# Designing a minibinder for an RNase H type-1 domain-containing protein

The target is an RNase H type-1 domain-containing protein from Candidatus Cloacimonadota.

Target sequence: MNNNTYDIFFDGASRGNPGPSGAGAIVIHNGKPYLILSKYIGITTNNVAEYTALKEILLKLEPIIKDKKDIGLIIKCDSELVSKQLTGVYKIKNERLKYLAKGILKTLKRYGNWSITHIPREMNQIADSLATSAIKNALIALKTK

Starting binder sequence: MTLEELYELVKREIDEATEEAWKEYGNENGNEKVWIVGEPSPAVQRLMFLATALRYVYERMKQ

Folding the sequences together gives this model.
């Protein structure tokens, strides 16, 4: 019987803080890429972009896997702050981040097995590239009117 | 070539593969690319390979 474990890498990018921002994420299942997100999210902060990346990838993933049993989510990001805020080690004071975190944690509660861990930035390069590419492509589209 | 130079080369290759994936999958909405991957494209397969190579180079640099 196959294990229904999904590896989720996410990252946010911002050109300025606040500035044009992007959300990037990749889901890996059975050693293969399963779901990829690259989304321009407008003018915001780096931390909002990171939270938004996780919120968005979970929103896209849920309808695909909602009827599967014994789902495990292994979630990885390169922000120590974000990982510690979402796991309850750090308090979240910013109201917008608090709102995003509540939504993420409510979604994760539906899964019986999940974790969020901090990884070195060098190990999160796909998610980073997806986030920065979203900004680049959105800015190019604006220049072409 | 130094390990640092190799790391930066592989990182640039990752960015190029990401742009290829962006072009391949098209985005009718203009702001978002979302890929539900049944069969990964050549660009996405290359991304996975390059990420593995980058992790290996990075770990050697730490020694």
């Amino acid at each position: 019987m196959n294990n229904n474990t999904y590896d989720i890498f996410f990252d946010g990018a911002s050109r300025g803080n606040p500035g044009p921002s992007g959300a990037g994420a990749i889901v890996i299942h059975n050693g293969k890429p399963y779901l990829i997100l690259s989304k321009y999210i407008g003018i915001t902060t780096n931390n909002v972009a990171e939270y938004t990346a996780l919120k968005e990838i979970l929103l896209k993933l849920e309808p695909i896997i909602k009827d599967k049993k014994d789902i495990g989510l292994i979630i990885k990001c390169d922000s120590e702050l974000v990982s510690k805020q979402l796991t309850g080690v750090y308090k979240i004071k910013n109201e917008r981040l608090k709102y995003l975190a509540k939504g993420i944690l409510k979604t994760l509660k539906r899964y019986g097995n999940w974790s969020i861990t901090h990884i070195p930035r060098e190990m999160n390069q796909i998610a980073d590239s997806l986030a920065t590419s979203a900004i680049k492509n959105a800015l190019i589209a604006l220049k072409t009117k | 070539m130094t390990l640092e130079e190799l790391y930066e080369l592989v990182k640039r290759e990752i960015d190029e593969a990401t742009e290829e994936a962006w072009k391949e999958y098209g985005n009718e909405n203009g702001n978002e690319k979302v890929w539900i991957v049944g069969e990964p494209s050549p660009a996405v397969q290359r991304l996975m390979f390059l990420a593995t190579a980058l992790r290996y180079v990075y770990e050697r640099m730490k020694q």

All structures and binding changes here are computed predictions, not measurements.

## Mutant 1

Q: Does the N31V mutant gain or lose predicted affinity compared with the starting design?

A: It gains affinity and becomes the baseline. Asn31, in a binder loop, makes a backbone hydrogen bond with target Tyr40, whereas Val31 only grazes target Ser38. Binder Trp35 gains packing on target Pro33 and Tyr34 but loses its backbone bond to target Ile36. These mixed changes do not clearly explain the gain.

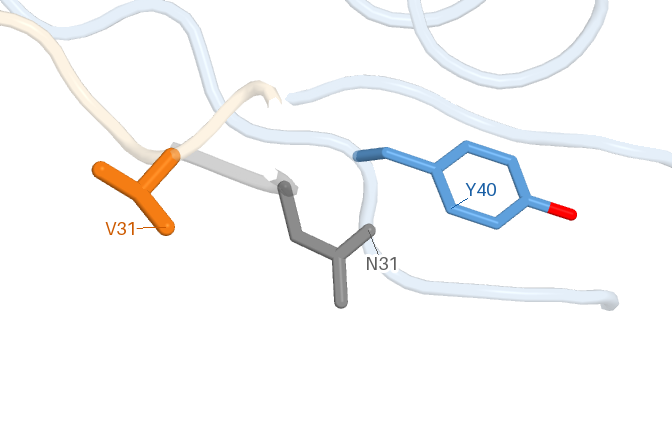
N31V near target Tyr40, with the old side chain gray, the new one orange and the target blue. Throughout, dashed lines are the polar contacts of just the one model drawn; a bond that most other predictions lack is treated as absent in the text.

## Mutant 2

Q: Is the binder improved by W35Y and R55T?

A: It appears not; predicted binding worsens, so the baseline stays. On the binder's strand, Trp35 covers target Pro33, Tyr34, Leu35 and Ile36, while Tyr35 keeps only Tyr34. In the binder's second helix, Arg55 rests on target Met123, which the short threonine hardly reaches. Either loss could be responsible.

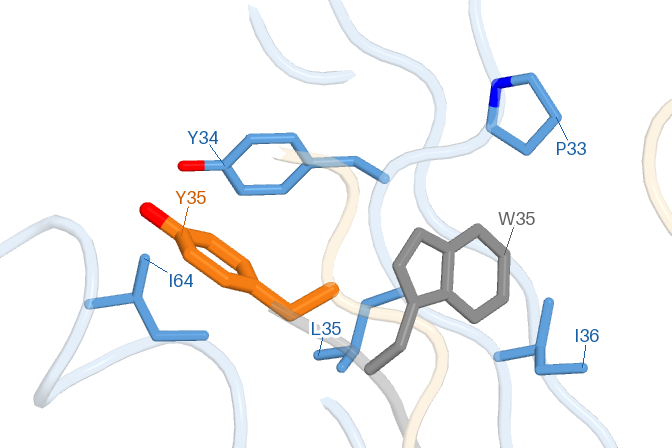
W35Y beside target Pro33, Tyr34, Leu35, Ile36 and Ile64.

## Mutant 3

Q: Are T18I, W22R and K33M together expected to enhance or reduce affinity?

A: They are expected to enhance it, and all three join the baseline. In the binder's first helix, Ile18 gives up threonine's hydrogen bond to target Ser129 but still packs there and on Leu130, a suitable partner for a nonpolar side chain. Arg22 keeps tryptophan's hydrogen bonds to target Ser38 and Ser133, with less packing.

On the strand, Met33 trades lysine's contact with target Ile36 for packing and a backbone bond at Ser38. Binder Trp35 and Val37 also gain backbone bonds. Better strand pairing may explain the gain, though no single substitution can be credited.

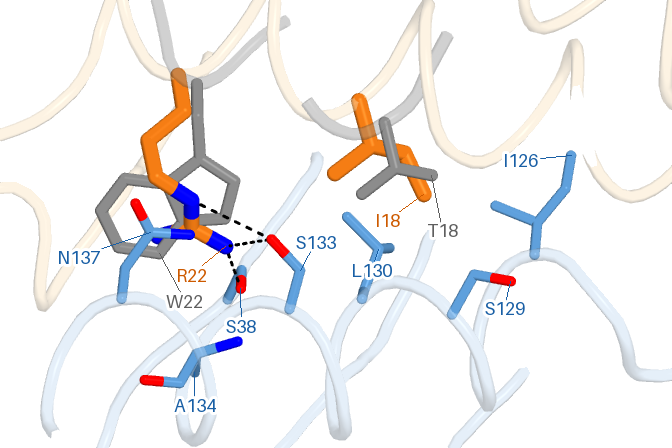
W22R and T18I with target Ser38, Ser129, Leu130, Ser133 and Asn137.

## Mutant 4

Q: Classify the predicted effect of K11N, A51Y and Y58N on binding as increased, decreased or unchanged.

A: Essentially unchanged, and the baseline stands. Asn11, in the first helix, touches target Gln125 as lysine does. In the second helix, Tyr51 adds target Ile28 to alanine's contact with Ile126, and Asn58 keeps tyrosine's partners, target Glu122 and Met123, adding a hydrogen bond to the Glu122 backbone. Packing lost at binder Val31, Val44 and Arg55 may offset these additions.

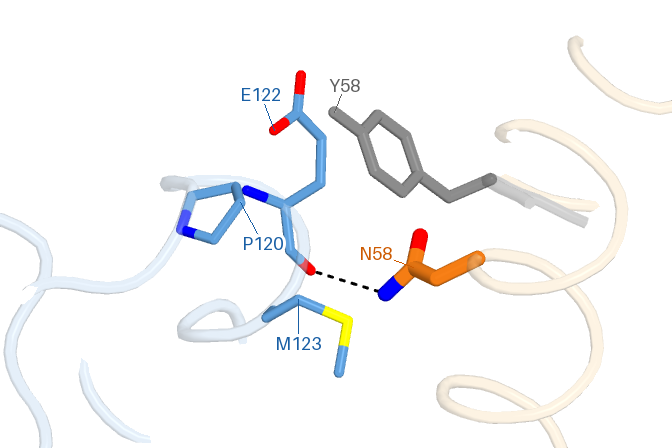
Y58N beside target Pro120, Glu122 and Met123.

## Mutant 5

Q: Does V44A help or hurt in the prediction?

A: It hurts badly and is dropped. Val44, in the binder's second helix, packs on target Pro33 and Ile36, but alanine reaches only Pro33. Removing two methyl groups probably leaves a gap against this hydrophobic patch.

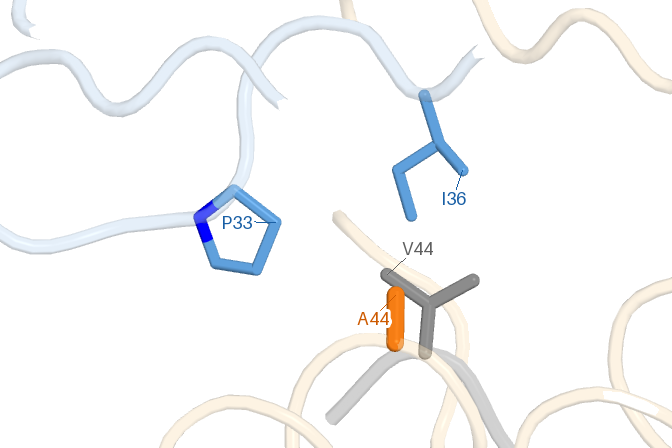
V44A beside target Pro33 and Ile36.

## Mutant 6

Q: Explain whether the mutant with R22T, M48L and R55T gains or loses predicted affinity.

A: It loses a great deal, so the baseline holds. Thr22 lacks arginine's hydrogen bonds to target Ser38 and Ser133, and nearby binder Glu19 loses its own to target Ser133 and Asn137. Thr55 again scarcely meets target Met123. Leu48, in the second helix, keeps methionine's contacts with target Ile28 and Pro33 and adds Lys32, making the two threonines the likelier causes.

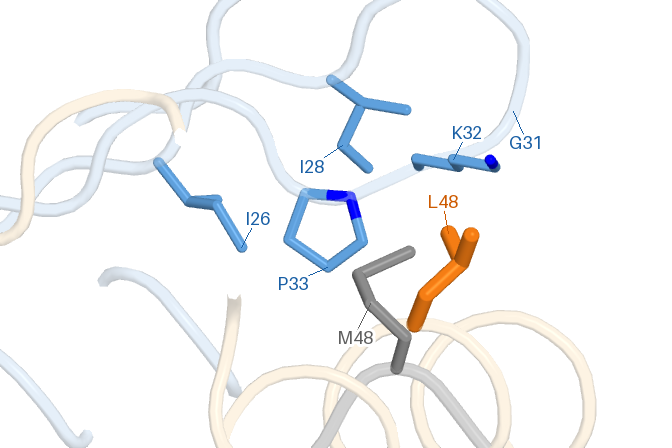
M48L with target Ile26, Ile28, Gly31, Lys32 and Pro33.

## Mutant 7

Q: Is the binder improved by W35Y alone?

A: It appears so; predicted binding strengthens, and Tyr35 enters the baseline. Tyrosine gives up tryptophan's contact with target Leu35 but keeps Pro33, Tyr34 and Ile36, including the backbone bond to Ile36. Binder Val34 now also packs on target Lys60. The smaller ring may fit the paired strands better. Mutant 2's loss could therefore reflect R55T or its different baseline.

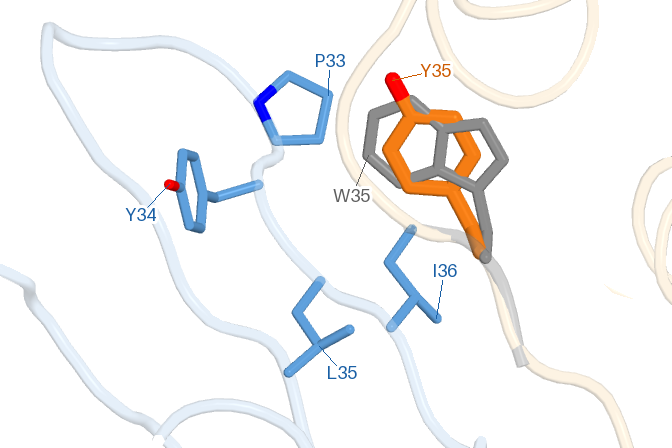
W35Y against target Pro33, Tyr34, Leu35 and Ile36.

## Mutant 8

Q: Is K11A expected to enhance or reduce affinity?

A: Neither is expected, and Lys11 stays. Alanine still touches target Gln125, and no other contact changes. Lysine's length and charge seem to contribute little here.

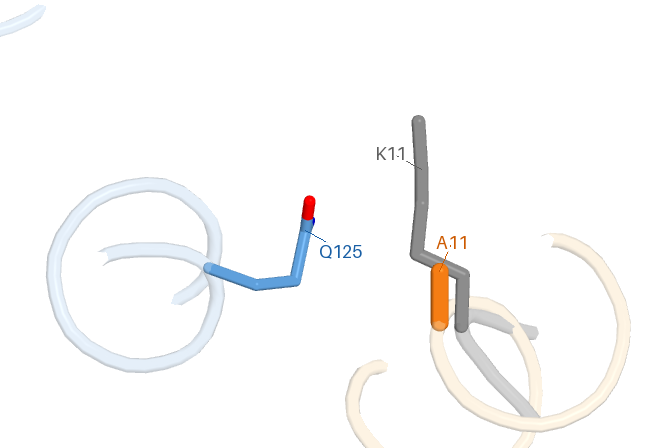
K11A beside target Gln125.

## Mutant 9

Q: Is predicted binding increased, decreased or unchanged by V31L and I36Y?

A: Increased, and both join the baseline. Leu31 retains the backbone bond to target Tyr40 and the contact with Ala138 that valine has by this stage, and it also packs on Tyr40. On the strand, Tyr36 keeps isoleucine's contact with target Leu35 and extends to Ile64. Both larger side chains plausibly bury more hydrophobic surface, but their contributions are not separated here.

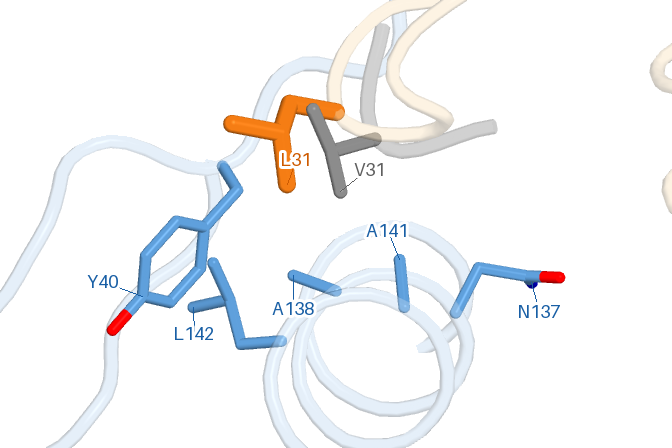
V31L with target Tyr40, Asn137, Ala138, Ala141 and Leu142.

## Mutant 10

Q: Are K11N, I18V and R22L predicted to help or hurt?

A: They hurt severely, and none is kept. Asn11 and Val18 preserve the existing contacts with target Gln125, Ser129 and Leu130. Leu22, however, cannot make arginine's side-chain hydrogen bonds and only brushes target Ser38, Ser133 and Asn137. As in mutant 6, losing a long hydrogen-bond donor at this polar patch is a likely cause, though it is not isolated.

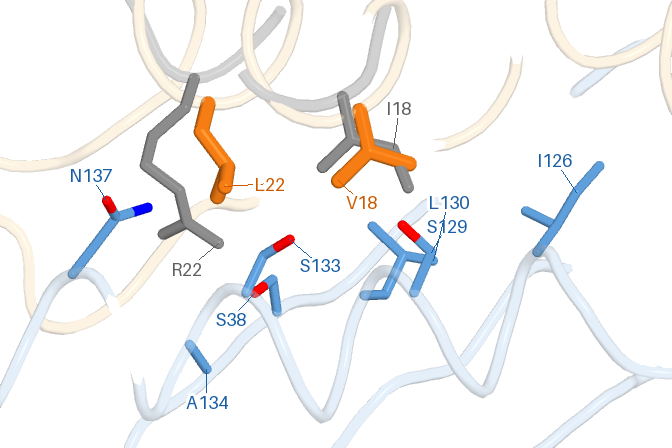
R22L and I18V with target Ser38, Ser129, Leu130, Ser133 and Asn137.

## Mutant 11

Q: Does the mutant with L31V and M48L gain or lose predicted affinity against the baseline?

A: It loses affinity and is set aside. Val31 keeps the backbone bond to target Tyr40 but lacks leucine's packing on it, and binder Glu32 loses contact with target Leu37. Leu48 holds methionine's partners and adds target Lys32, so the shortened loop residue looks more suspect.

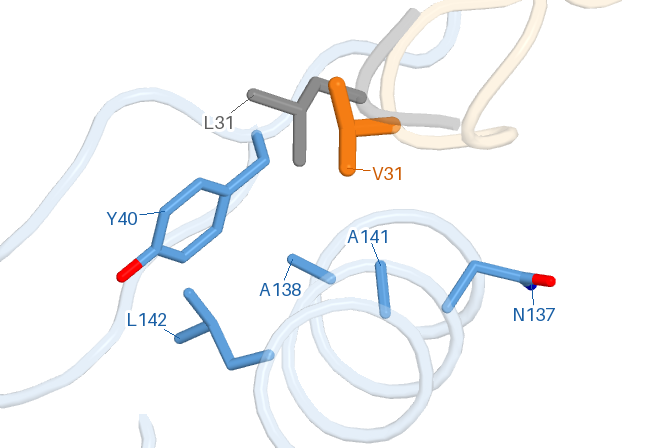
L31V with target Tyr40, Asn137, Ala138, Ala141 and Leu142.

## Mutant 12

Q: Is the binder improved by M48L alone?

A: It appears not; predicted binding barely changes, and Met48 stays. Leucine covers target Ile28 and Pro33 as methionine does and adds Lys32, while binder Leu47 slips off target Ile126. Either hydrophobic residue seems adequate, which points to L31V as the cause of mutant 11's loss.

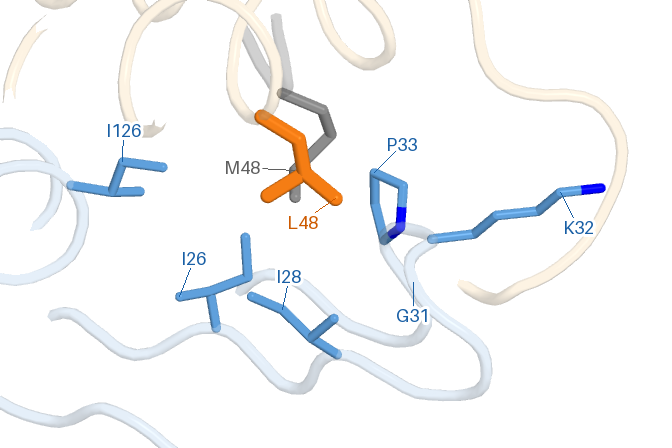
M48L with target Ile28, Lys32, Pro33 and Ile126.

## Mutant 13

Q: Are E32S, V34Y and Y58R expected to enhance or reduce affinity?

A: They are expected to reduce it sharply, so the baseline remains. On the strand, Ser32 forfeits glutamate's salt bridge with target Lys60 and its packing on Leu37 and Lys39. Tyr34 adds target Leu35 to valine's contact with Lys60. Arg58 touches only target Glu122, whereas tyrosine hydrogen-bonds to it and also covers Pro120 and Met123. The binder's first helix loses contacts too, so the damage may have several sources.

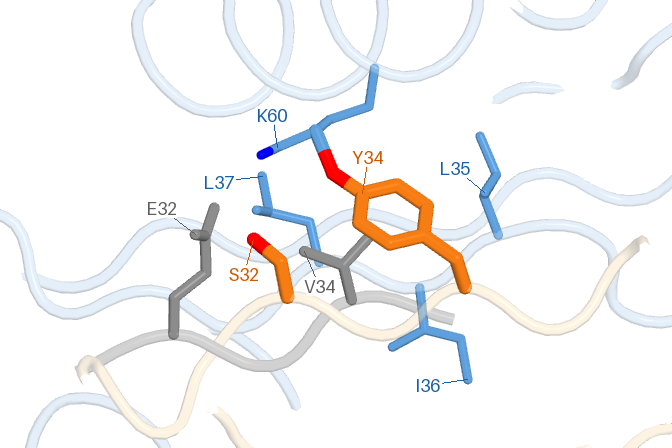
E32S and V34Y near target Leu35, Ile36, Leu37 and Lys60, with the old binder laid onto the new pose.

## Mutant 14

Q: Classify the predicted effect of V37P on binding as increased, decreased or unchanged.

A: About unchanged, so Val37 is retained. Proline, in the loop after the binder's strand, has no amide hydrogen and loses valine's backbone bond to target Tyr34. It still packs on that residue and adds target Ile64, which may compensate.

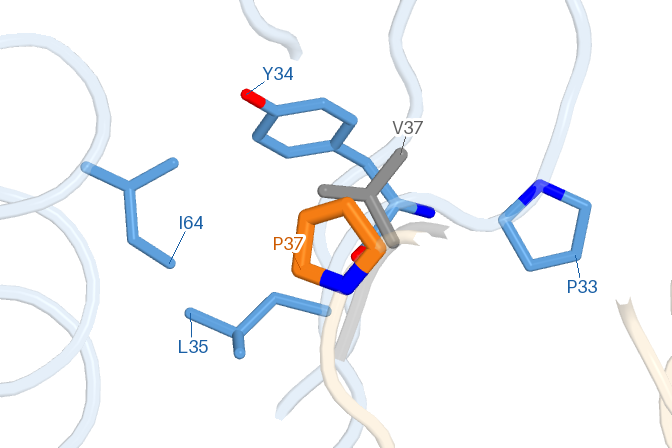
V37P with target Pro33, Tyr34, Leu35 and Ile64.

## Mutant 15

Q: Does Y35L help or hurt predicted binding?

A: It hurts greatly and is discarded. Leucine keeps tyrosine's backbone bond and packing with target Ile36 but loses Pro33 and Tyr34. Hydrophobicity alone seems insufficient, and a flat aromatic ring is probably needed to span this patch.

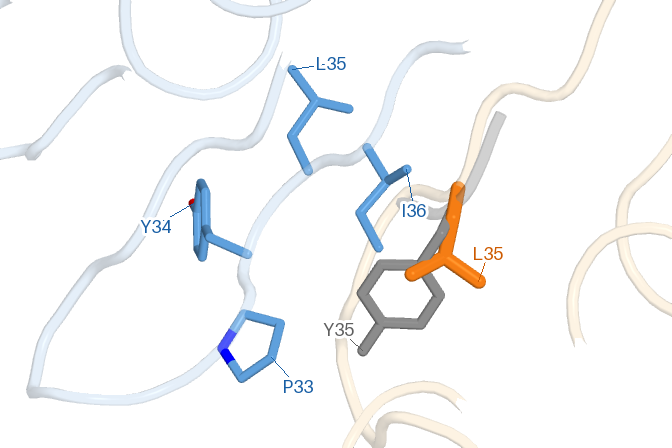
Y35L against target Pro33, Tyr34, Leu35 and Ile36.

## Mutant 16

Q: Explain whether the mutant with Y7R, L54F and R55I gains or loses predicted affinity.

A: It loses heavily, leaving the baseline in place. Arg7, in the first helix, touches target Glu122 as tyrosine does, without forming a salt bridge. Phe54, in the second, adds Glu122 to leucine's contact with target Gln125. Ile55, like threonine earlier, falls short of arginine's packing on target Met123. That loss may matter, but the contacts hardly explain so large a drop.

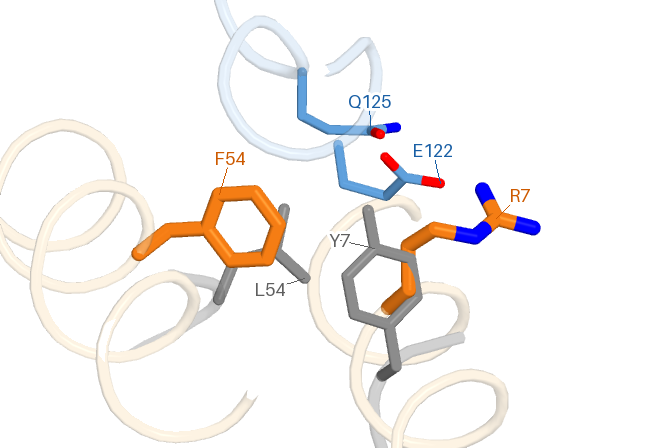
Y7R and L54F beside target Glu122 and Gln125.

## Mutant 17

Q: Is the binder improved by V37E, P40V and L54Q?

A: It appears not; predicted binding becomes far worse, and none is adopted. Glu37 loses valine's packing and backbone bond with target Tyr34. In the same loop, Pro40 only grazes target Pro33, and Val40 has no stable partner. Gln54 still meets target Gln125. Binder Leu31 shifts from target Tyr40 to Ile36 and Ser38, suggesting that the strand pairing has slipped.

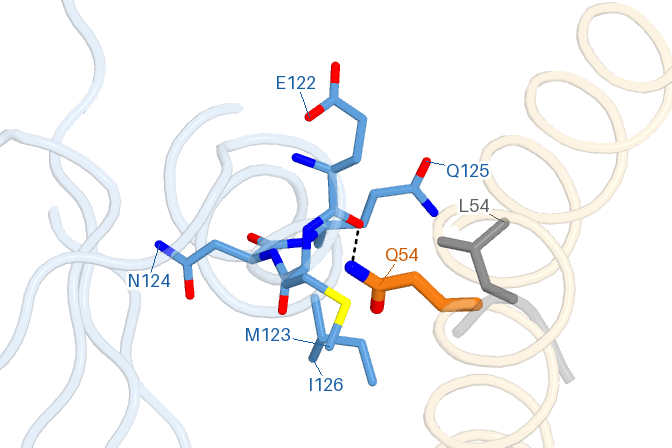
L54Q with target Glu122, Met123, Asn124, Gln125 and Ile126.

## Mutant 18

Q: Is Y36Q expected to enhance or reduce affinity?

A: It is expected to reduce it greatly, so Tyr36 stays. Tyrosine packs on target Leu35 and Ile64, while glutamine makes no lasting contact. Binder Leu31 again leaves target Tyr40, and binder Glu19 loses its hydrogen bond to target Asn137. Hydrophobic packing at position 36 probably helps hold the strand in place.

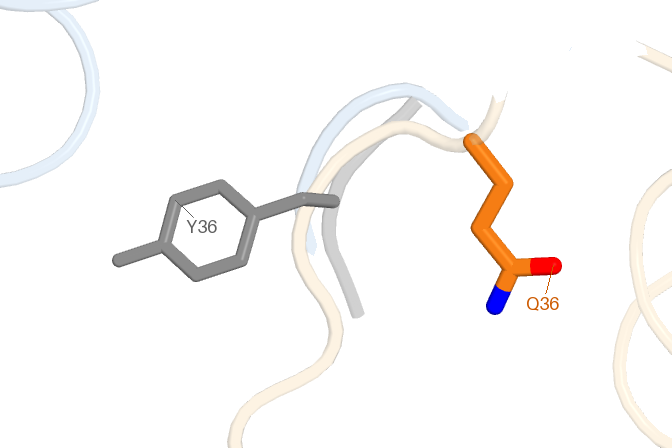
Y36Q, with the old binder laid onto the new pose and no target residue close enough to draw.

## What the predictions favor

The best design is mutant 9, which differs from the start by T18I, W22R, N31L, K33M, W35Y and I36Y. It is predicted to bind far better, with a confidently modelled interface.

Final binder sequence: MTLEELYELVKREIDEAIEEARKEYGNENGLEMVYYVGEPSPAVQRLMFLATALRYVYERMKQ

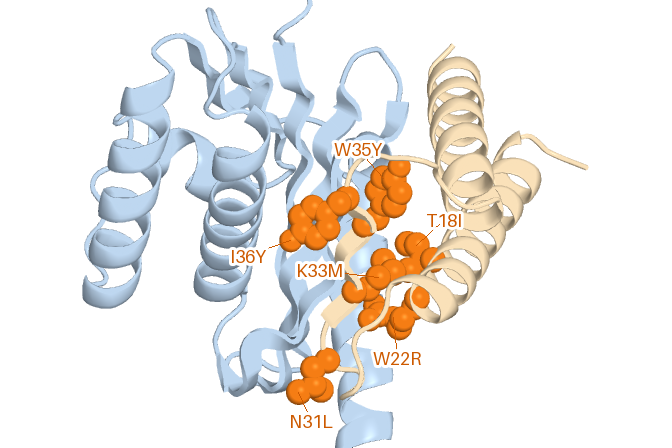
The final complex, with the target pale blue, the binder pale orange and side chains that differ from the start as orange spheres.

The predictions favor a binder strand that pairs with the target's backbone from Tyr34 to Tyr40, supported by hydrophobic packing. The clearest preferences are an aromatic ring at binder position 35, over target Pro33 and Tyr34; a large hydrophobic side chain at 36, against target Leu35 and Ile64; and valine rather than alanine at 44, reaching target Ile36. Leucine appears better than valine at 31, where it meets target Tyr40.

Evidence from combined substitutions is less certain. It favors a long hydrogen-bond donor at binder position 22 for target Ser38 and Ser133, a nonpolar residue at 18 for target Leu130, glutamate at 32 for target Lys60, and a long side chain at 55 for target Met123. The binder tolerates alanine at 11, proline at 37 and leucine at 48, without predicted gain.

The changes to avoid are losing the ring at binder position 35, placing a polar side chain such as glutamine at 36, shrinking 44 and, more tentatively, shortening 22, 31, 32 or 55.